How does a binder grip a surface that is greasy in one place and charged right beside it? That is the problem posed by this site on an acyl carrier protein from Flavobacteriaceae. Its helices present leucine, valine and methionine side chains, while nearby carboxylates need either water or a polar partner.

Here is the target: MKKDFLKNFESILDEEPNFKLEMNSKFRDLDEWDSLTALSLIVMLDEKYNVKLSGDQIKVFETLEDIFNIL

And here is our starting binder, a nanobody: QVQLQESGGGLVQAGGSLRLSCAASGRTFSIIAMGWFRQAPGKEREFVATVYLSLGIVVYADFVKGRFTLSRDNAKNMVYLQMNSLKPEDTAVYYCGAKTNFKIVNRARRYAYWGQGTQVTVSS

Structure prediction before any mutation:
Amino acid sequence: MKKDFLKNFESILDEEPNFKLEMNSKFRDLDEWDSLTALSLIVMLDEKYNVKLSGDQIKVFETLEDIFNIL
Amino acid sequence: QVQLQESGGGLVQAGGSLRLSCAASGRTFSIIAMGWFRQAPGKEREFVATVYLSLGIVVYADFVKGRFTLSRDNAKNMVYLQMNSLKPEDTAVYYCGAKTNFKIVNRARRYAYWGQGTQVTVSS
Repeated sequence: MKKDFLKNFESILDEEPNFKLEMNSKFRDLDEWDSLTALSLIVMLDEKYNVKLSGDQIKVFETLEDIFNIL
Repeated sequence: QVQLQESGGGLVQAGGSLRLSCAASGRTFSIIAMGWFRQAPGKEREFVATVYLSLGIVVYADFVKGRFTLSRDNAKNMVYLQMNSLKPEDTAVYYCGAKTNFKIVNRARRYAYWGQGTQVTVSS
């Protein structure tokens, strides 16, 4: 569900996000977004959704909805 | 409950090597990542390296610069830190930590379980 996904995505962040997370939010606009946050996302998707997110996919994805659509 | 037990610390001359081991027991299925932090007297606990157990991805602190290698053996619930080219500034108590959340791996406060530490002393 989209609501559960947004909660799970927020759980990878160490700090409160600098904007409200919505499906159309651009994850690279997060202050906390870096290579370690990207690894946290990859691991979370593997563990919670059994989905493999590649580095190439991250590079072309822009929004949280882009990620959700591969779940 | 998870219990962590470190071993392999000791005294070594500069340029030498040590291999640290950490054994996890208890509810180990909950562990997302295991790794090492270190603490020298008067300093904060400092991130060294962590491995995400399921995927085997390792994250190293910048100061490691290829001198240390972290590996895991999931069948034995073990992680190993091979420490080469040791320097006097590597002297510290090394702590094994286990993380059960998906938050950033280089923050000690995000680790739920810790061992008692093992002393590494590098003489000049």

Numbering runs sequentially along each chain and follows no antibody scheme. Every interface here is a computed model, and its effect on binding is predicted rather than measured.

At the outset, the binder's CDR2 loop lays Tyr52, Leu55, Ile57 and Val59 along the target helix bearing Leu36, Leu39 and Val43. Its CDR3 loop sets Phe102 among helical side chains and brings arginines to the target's Asp14 and Glu15. Each step makes a mutation in the working design, meaning the best so far, and is judged against it.

## Step 1: Asn106Glu

We begin in CDR3 with Asn106Glu, which ranks far lower. The asparagine only grazes the target's Leu36, and with glutamate the model cannot place the binder reliably. An added negative charge may be unwelcome at this acidic site, but there are no trustworthy new contacts to inspect.

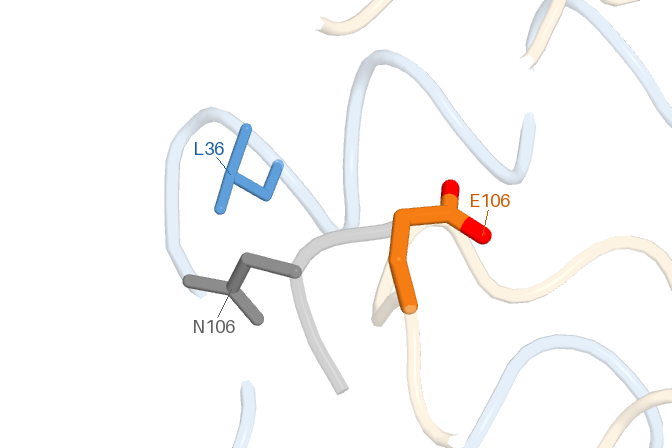
Asn106Glu beside target Leu36, with the old side chain in gray, the new one in orange and the target residue in blue. Throughout, dashed lines are the polar contacts of just the one model drawn; the text follows the consensus of the predictions, so the two can differ.

## Step 2: Leu55Phe

With Leu55Phe, in CDR2, predicted affinity decreases. Leucine rests against the target's Val43 and Asp46. Phenylalanine keeps Asp46 but trades Val43 for Ile42. Both side chains are hydrophobic, so the difference is probably shape, with the branched leucine fitting this stretch of helix better than a flat ring.

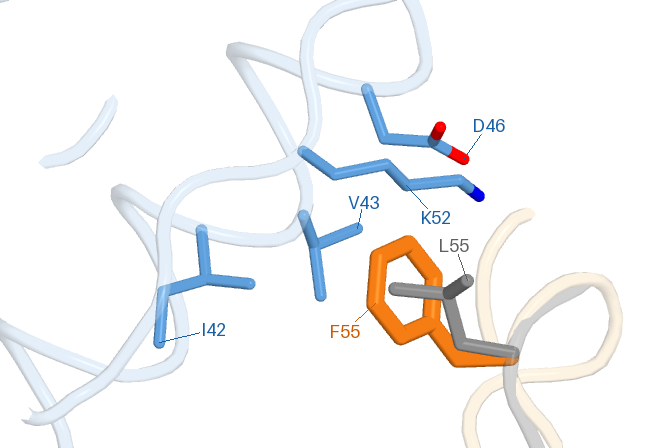
Leu55Phe with target Ile42, Val43, Asp46 and Lys52.

## Step 3: Phe102His

Phe102His, in CDR3, ranks about the same. Phenylalanine nestles among the target's Ile12, Val43, Met44, Glu47 and Lys48, while its backbone hydrogen-bonds to Ser40. Histidine retains that bond and the packing against Val43 and Met44, and adds a hydrogen bond to Glu47. The polar gain may offset the reduced packing. We keep phenylalanine.

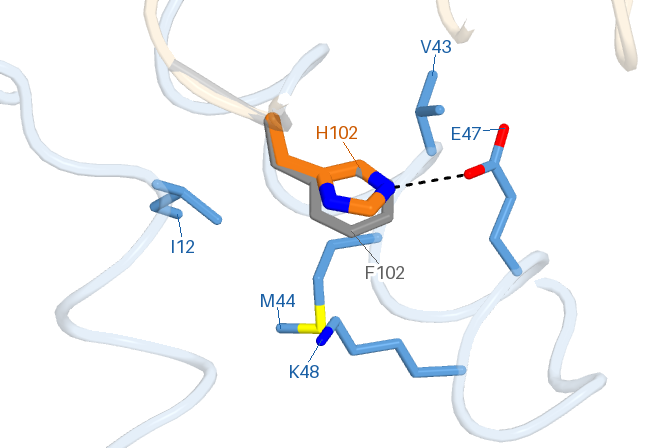
Phe102His among target Ile12, Val43, Met44, Glu47 and Lys48.

## Step 4: Lys103Tyr

Next door, Lys103Tyr is predicted to destabilize the complex greatly. Lysine donates hydrogen bonds to the target backbone at Ser11 and Leu13, whereas tyrosine simply leans on Leu13 and Asp14. Elsewhere, the binder's Ser54 loses its hydrogen bond to target Glu47, and its Ile104 loses contact with Asp14. The bulky ring seems to disturb the interface beyond its own position.

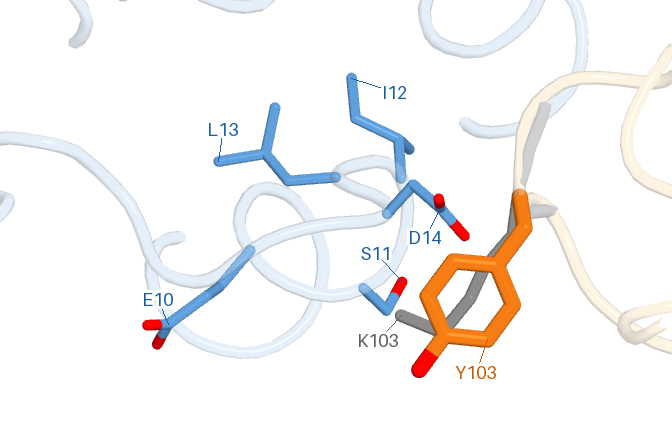
Lys103Tyr beside the target stretch from Glu10 to Asp14.

## Step 5: Phe102Asn

Phe102Asn comes out behind in the prediction. Asparagine still touches the target's Ile12 and Met44, and it hydrogen-bonds to Glu47, but it gives up Val43, Lys48 and the backbone bond to Ser40. The binder's Ser54 also loses its bond to Glu47. Unlike histidine, this small amide apparently preserves too little of the original arrangement for a new hydrogen bond to compensate.

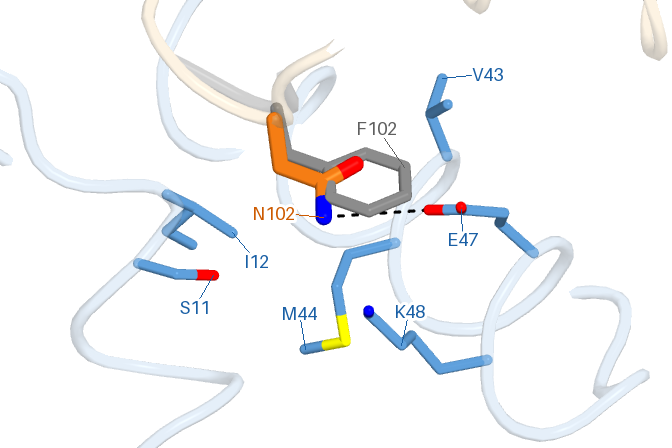
Phe102Asn with target Ser11, Ile12, Val43, Met44, Glu47 and Lys48.

## Step 6: Phe102Tyr

Predicted affinity is essentially unchanged by Phe102Tyr. Tyrosine keeps all of phenylalanine's contacts and adds a hydrogen bond to target Glu47. The binder's Tyr52 also gains a bond to target Ser40, and its Ser54 settles against Glu47. Why no benefit? Perhaps the new bonds only repay the cost of taking polar groups out of water. The starting sequence remains our working design.

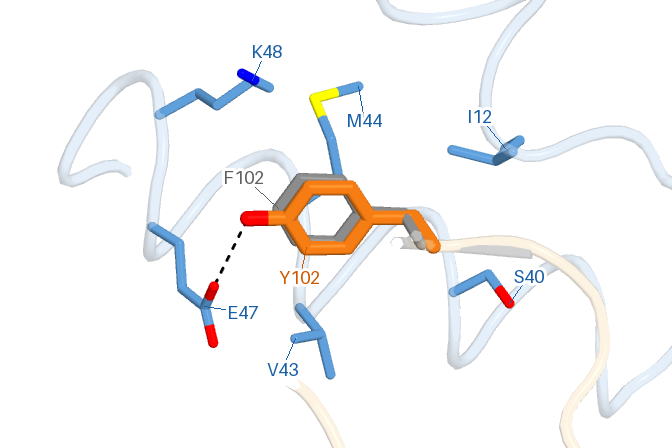
Phe102Tyr among target Ile12, Ser40, Val43, Met44, Glu47 and Lys48.

## Step 7: Ile104Thr

Ile104Thr, in CDR3, ranks higher and becomes the working design. Isoleucine touches the target's Asp14 and Leu36. Threonine keeps only Asp14, and the binder's Lys103 loses its bond to the backbone of target Ser11. These losses do not explain the improvement. One plausible reading is that a small polar side chain is a better neighbor for a carboxylate than a hydrocarbon is.

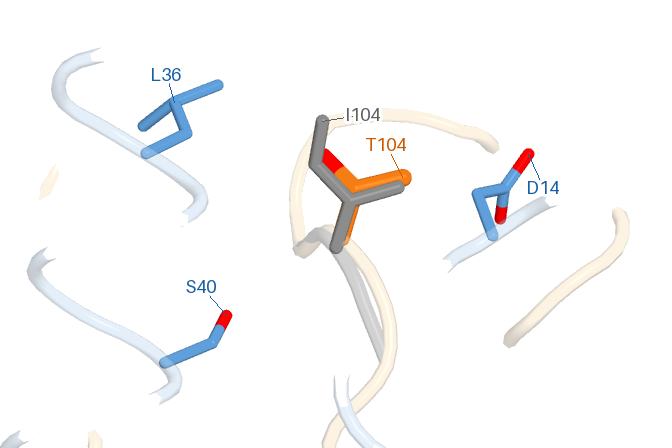
Ile104Thr with target Asp14, Leu36 and Ser40.

## Step 8: Lys103Ser

Lys103Ser comes out level in the prediction. Lysine's bond to the backbone of target Leu13 gives way to a backbone-to-backbone bond with Ser11 and contact with Asp14. The binder's Thr104 exchanges packing against Asp14 for hydrogen bonds and reaches target Leu36, while its Arg109 loses a salt bridge to Asp14 and its Arg110 a bond to that residue's backbone. Gains and losses appear to cancel. Lysine stays, though its charge seems dispensable.

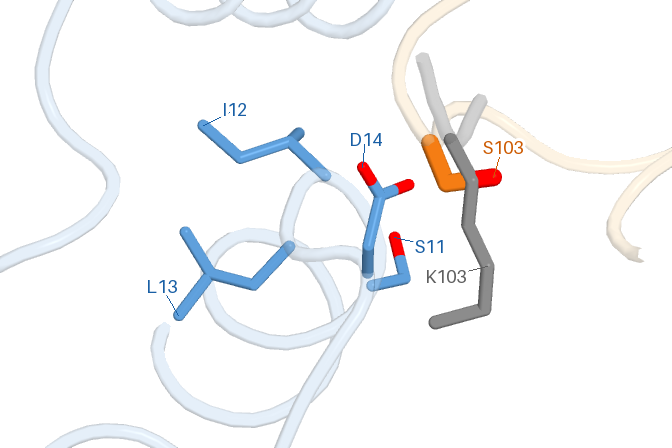
Lys103Ser beside target Ser11, Ile12, Leu13 and Asp14.

## Step 9: Arg107Gln

Further along CDR3, Arg107Gln leaves the ranking about where it is. In the working design, this arginine lies against target Asp14 and forms salt bridges with Asp14 and Glu15. Glutamine offers a hydrogen bond to Asp14 instead, and the binder's Arg109 loses its bridge there too. New hydrogen bonds may make up the difference, from binder Thr104 to Asp14 and from binder Lys103 to the target's Ser11 backbone. We retain arginine.

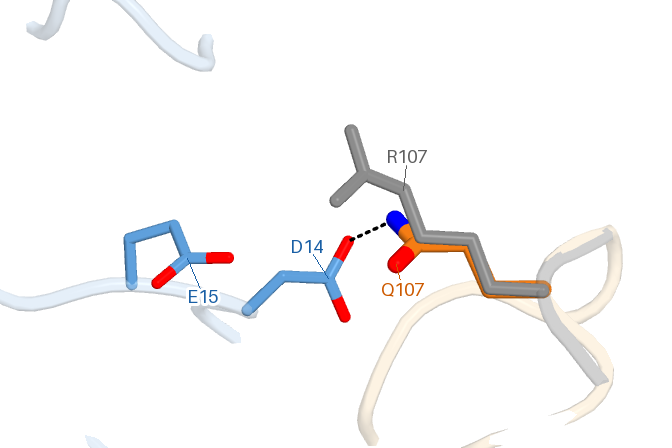
Arg107Gln with target Asp14 and Glu15.

## Step 10: Ser54Arg

Back in CDR2, Ser54Arg is predicted to stabilize the complex, and we carry it forward. Serine makes a hydrogen bond to the target's Glu47. Arginine lies along Asp46 and Glu47, forms a salt bridge with Asp46 and hydrogen-bonds to Asn50. Length and charge probably both help, bringing a positive group to the acidic end of the helix and the loop beyond.

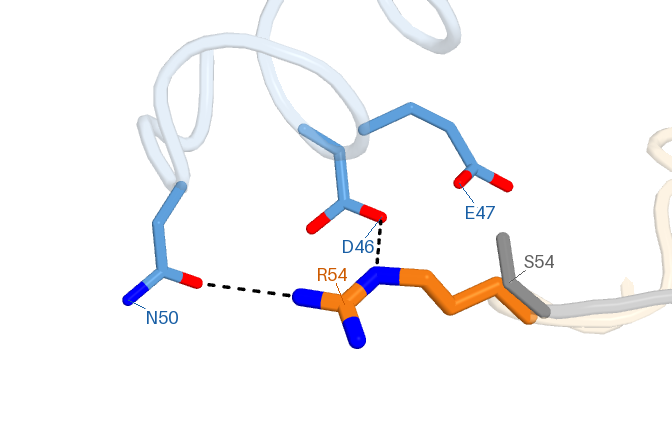
Ser54Arg with target Asp46, Glu47 and Asn50.

## Step 11: Tyr52Arg

In the same loop, Tyr52Arg makes predicted affinity decrease sharply. Tyrosine sits against target Val43. Arginine keeps that contact and adds a hydrogen bond to Ser40, so the contacts alone do not account for the drop. A likely cost is placing a charge on the greasy part of the helix with no salt bridge to pay for it.

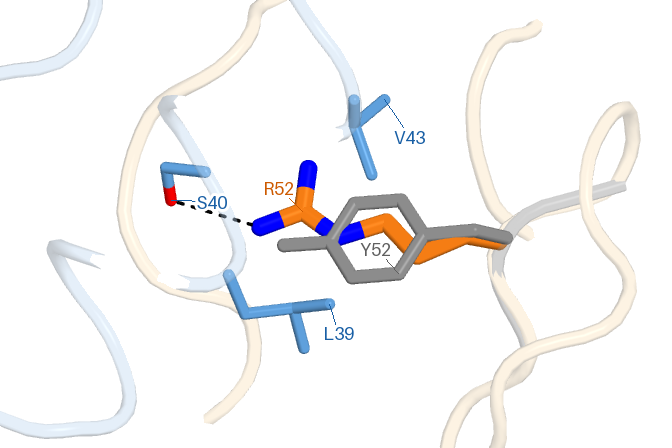
Tyr52Arg beside target Leu39, Ser40 and Val43.

## Step 12: Phe102Met

Phe102Met ranks alongside the working design and is not adopted. Methionine preserves contact with the target's Ile12, Met44, Glu47 and Lys48, while losing Val43 and the backbone bond to Ser40. This suggests that aromaticity is optional here, since a flexible hydrophobic chain covers much of the same surface.

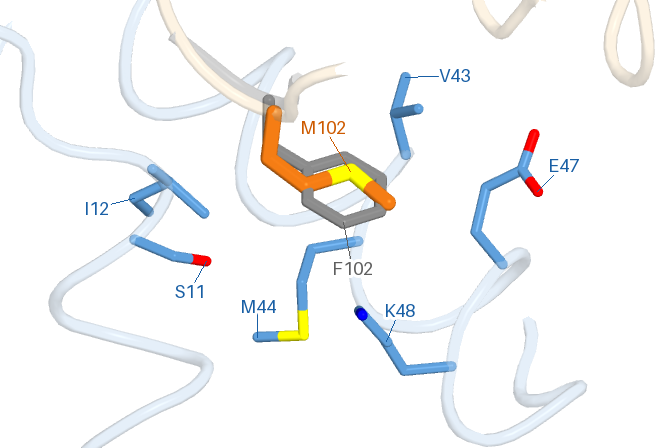
Phe102Met among target Ser11, Ile12, Val43, Met44, Glu47 and Lys48.

## Step 13: Arg110Asn

Arg110Asn, in CDR3, comes out ahead in the prediction and joins the working design. Arginine forms a salt bridge with target Asp14 and bonds to its backbone, whereas asparagine makes a simple hydrogen bond to that residue. The binder's Arg109 also loses its bridge to Asp14, but its Thr104 gains backbone and side-chain hydrogen bonds there, and its Asn106 now rests on target Leu36. Removing one of several clustered arginines may let the loop seat more comfortably.

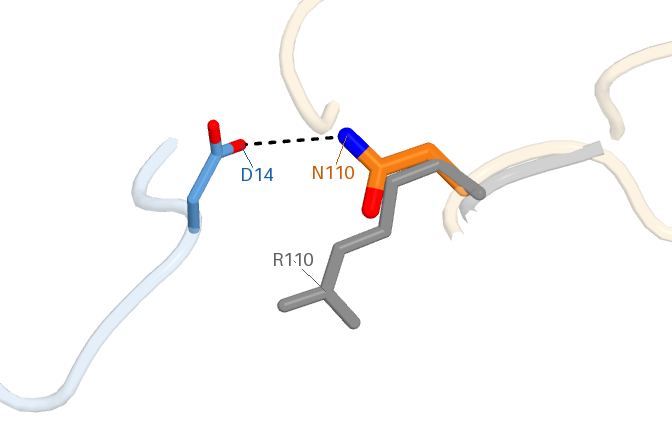
Arg110Asn beside target Asp14.

## Step 14: Phe102Trp

With Phe102Trp, the design ranks lower. Tryptophan keeps every contact that phenylalanine makes, including the backbone bond to target Ser40, and reaches Ser11 as well. No lost contact explains the result. The double ring may simply be too large to sit here without strain.

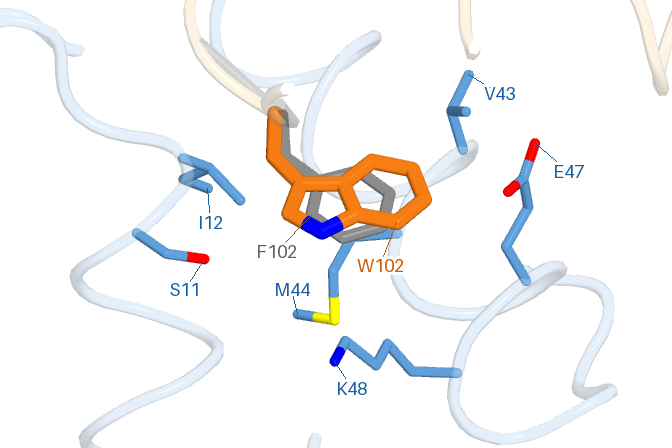
Phe102Trp with target Ser11, Ile12, Val43, Met44, Glu47 and Lys48.

## Step 15: Ile57Leu

Ile57Leu, in CDR2, has little effect on predicted affinity. Isoleucine presses against the target's Leu39, while leucine, branched one carbon further out, only brushes it. Loosening this hydrophobic contact seems to cost little, and isoleucine stays.

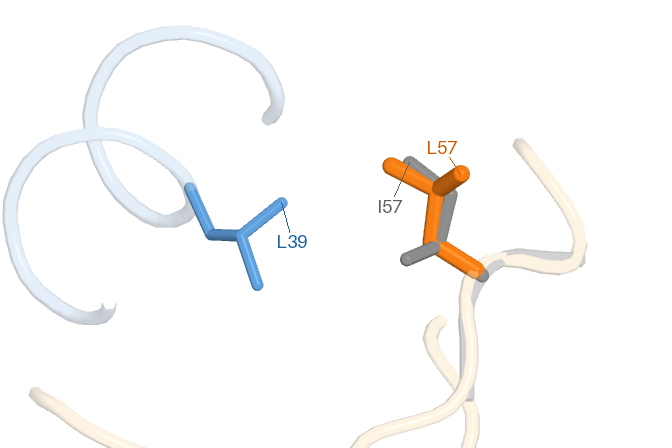
Ile57Leu beside target Leu39.

## Step 16: Tyr52Met

Tyr52Met is predicted neither to stabilize nor to destabilize the complex appreciably. In the working design, tyrosine now touches both Leu39 and Val43 of the target, and methionine does the same. Set beside the arginine result, this suggests that the position needs uncharged packing surface more than a ring or a hydroxyl. We keep tyrosine.

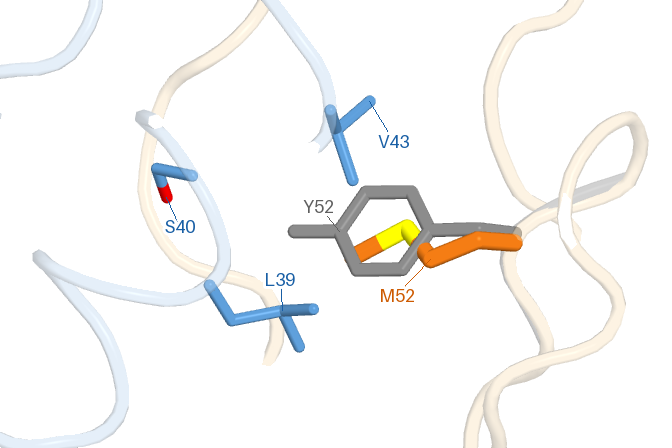
Tyr52Met with target Leu39, Ser40 and Val43.

## Step 17: Phe102Leu

Phe102Leu comes out about even in the prediction, so phenylalanine remains. Like methionine, leucine holds on to the target's Ile12, Met44, Glu47 and Lys48 and lets go of Val43 and the Ser40 bond. Asparagine is similar in size yet ranks lower, which points to hydrophobic character as leucine's advantage.

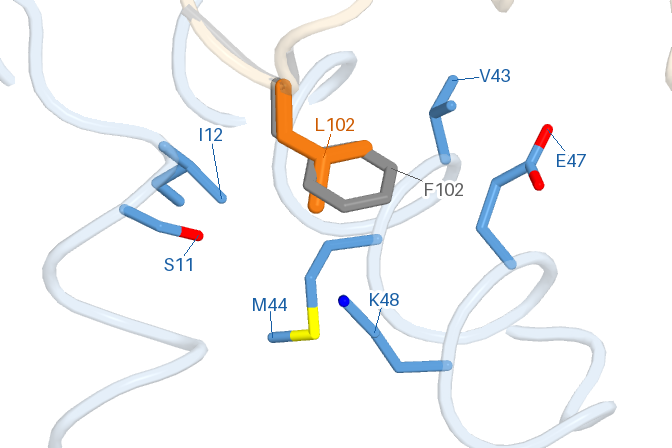
Phe102Leu among target Ser11, Ile12, Val43, Met44, Glu47 and Lys48.

## What this target wants

The best design overall is Ser54Arg + Ile104Thr + Arg110Asn. It ranks far higher than the start, and its interface is predicted with confidence.

Its sequence is: QVQLQESGGGLVQAGGSLRLSCAASGRTFSIIAMGWFRQAPGKEREFVATVYLRLGIVVYADFVKGRFTLSRDNAKNMVYLQMNSLKPEDTAVYYCGAKTNFKTVNRARNYAYWGQGTQVTVSS

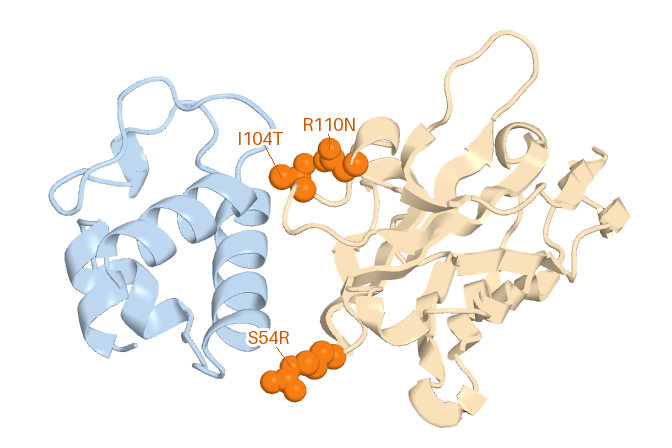
The whole final complex, with the target in pale blue, the binder in pale orange and the side chains that differ from the start as orange spheres.

Along the target's helical face, the predictions favor uncharged side chains that fit. The binder's Tyr52, Leu55, Ile57 and Val59 cover target Leu36, Leu39 and Val43, with methionine acceptable at binder position 52 and leucine at 57. Binder position 102 spans the helices and takes a single ring or a sizeable hydrophobic chain: phenylalanine, tyrosine, histidine, methionine and leucine all fare about alike.

At the acidic edges, the predictions favor selectively placed charge. The binder's Arg54 pairs with target Asp46, despite lying near the target's positive Lys52. Around target Asp14, the preference is for neutral hydrogen-bonding side chains at binder positions 104 and 110, while the binder's Arg107 bridges to Asp14 and Glu15 and its Arg109 to Glu15. Binder position 103 does well with lysine or serine, both of which allow a hydrogen bond to the target backbone.

In the binder, the predictions argue against glutamate at 106, arginine at 52 and tyrosine at 103 above all, and also against phenylalanine at 55 and asparagine or tryptophan at 102. They favor matching each side chain's size and polarity to its own patch of the target over simply adding contacts or positive charge.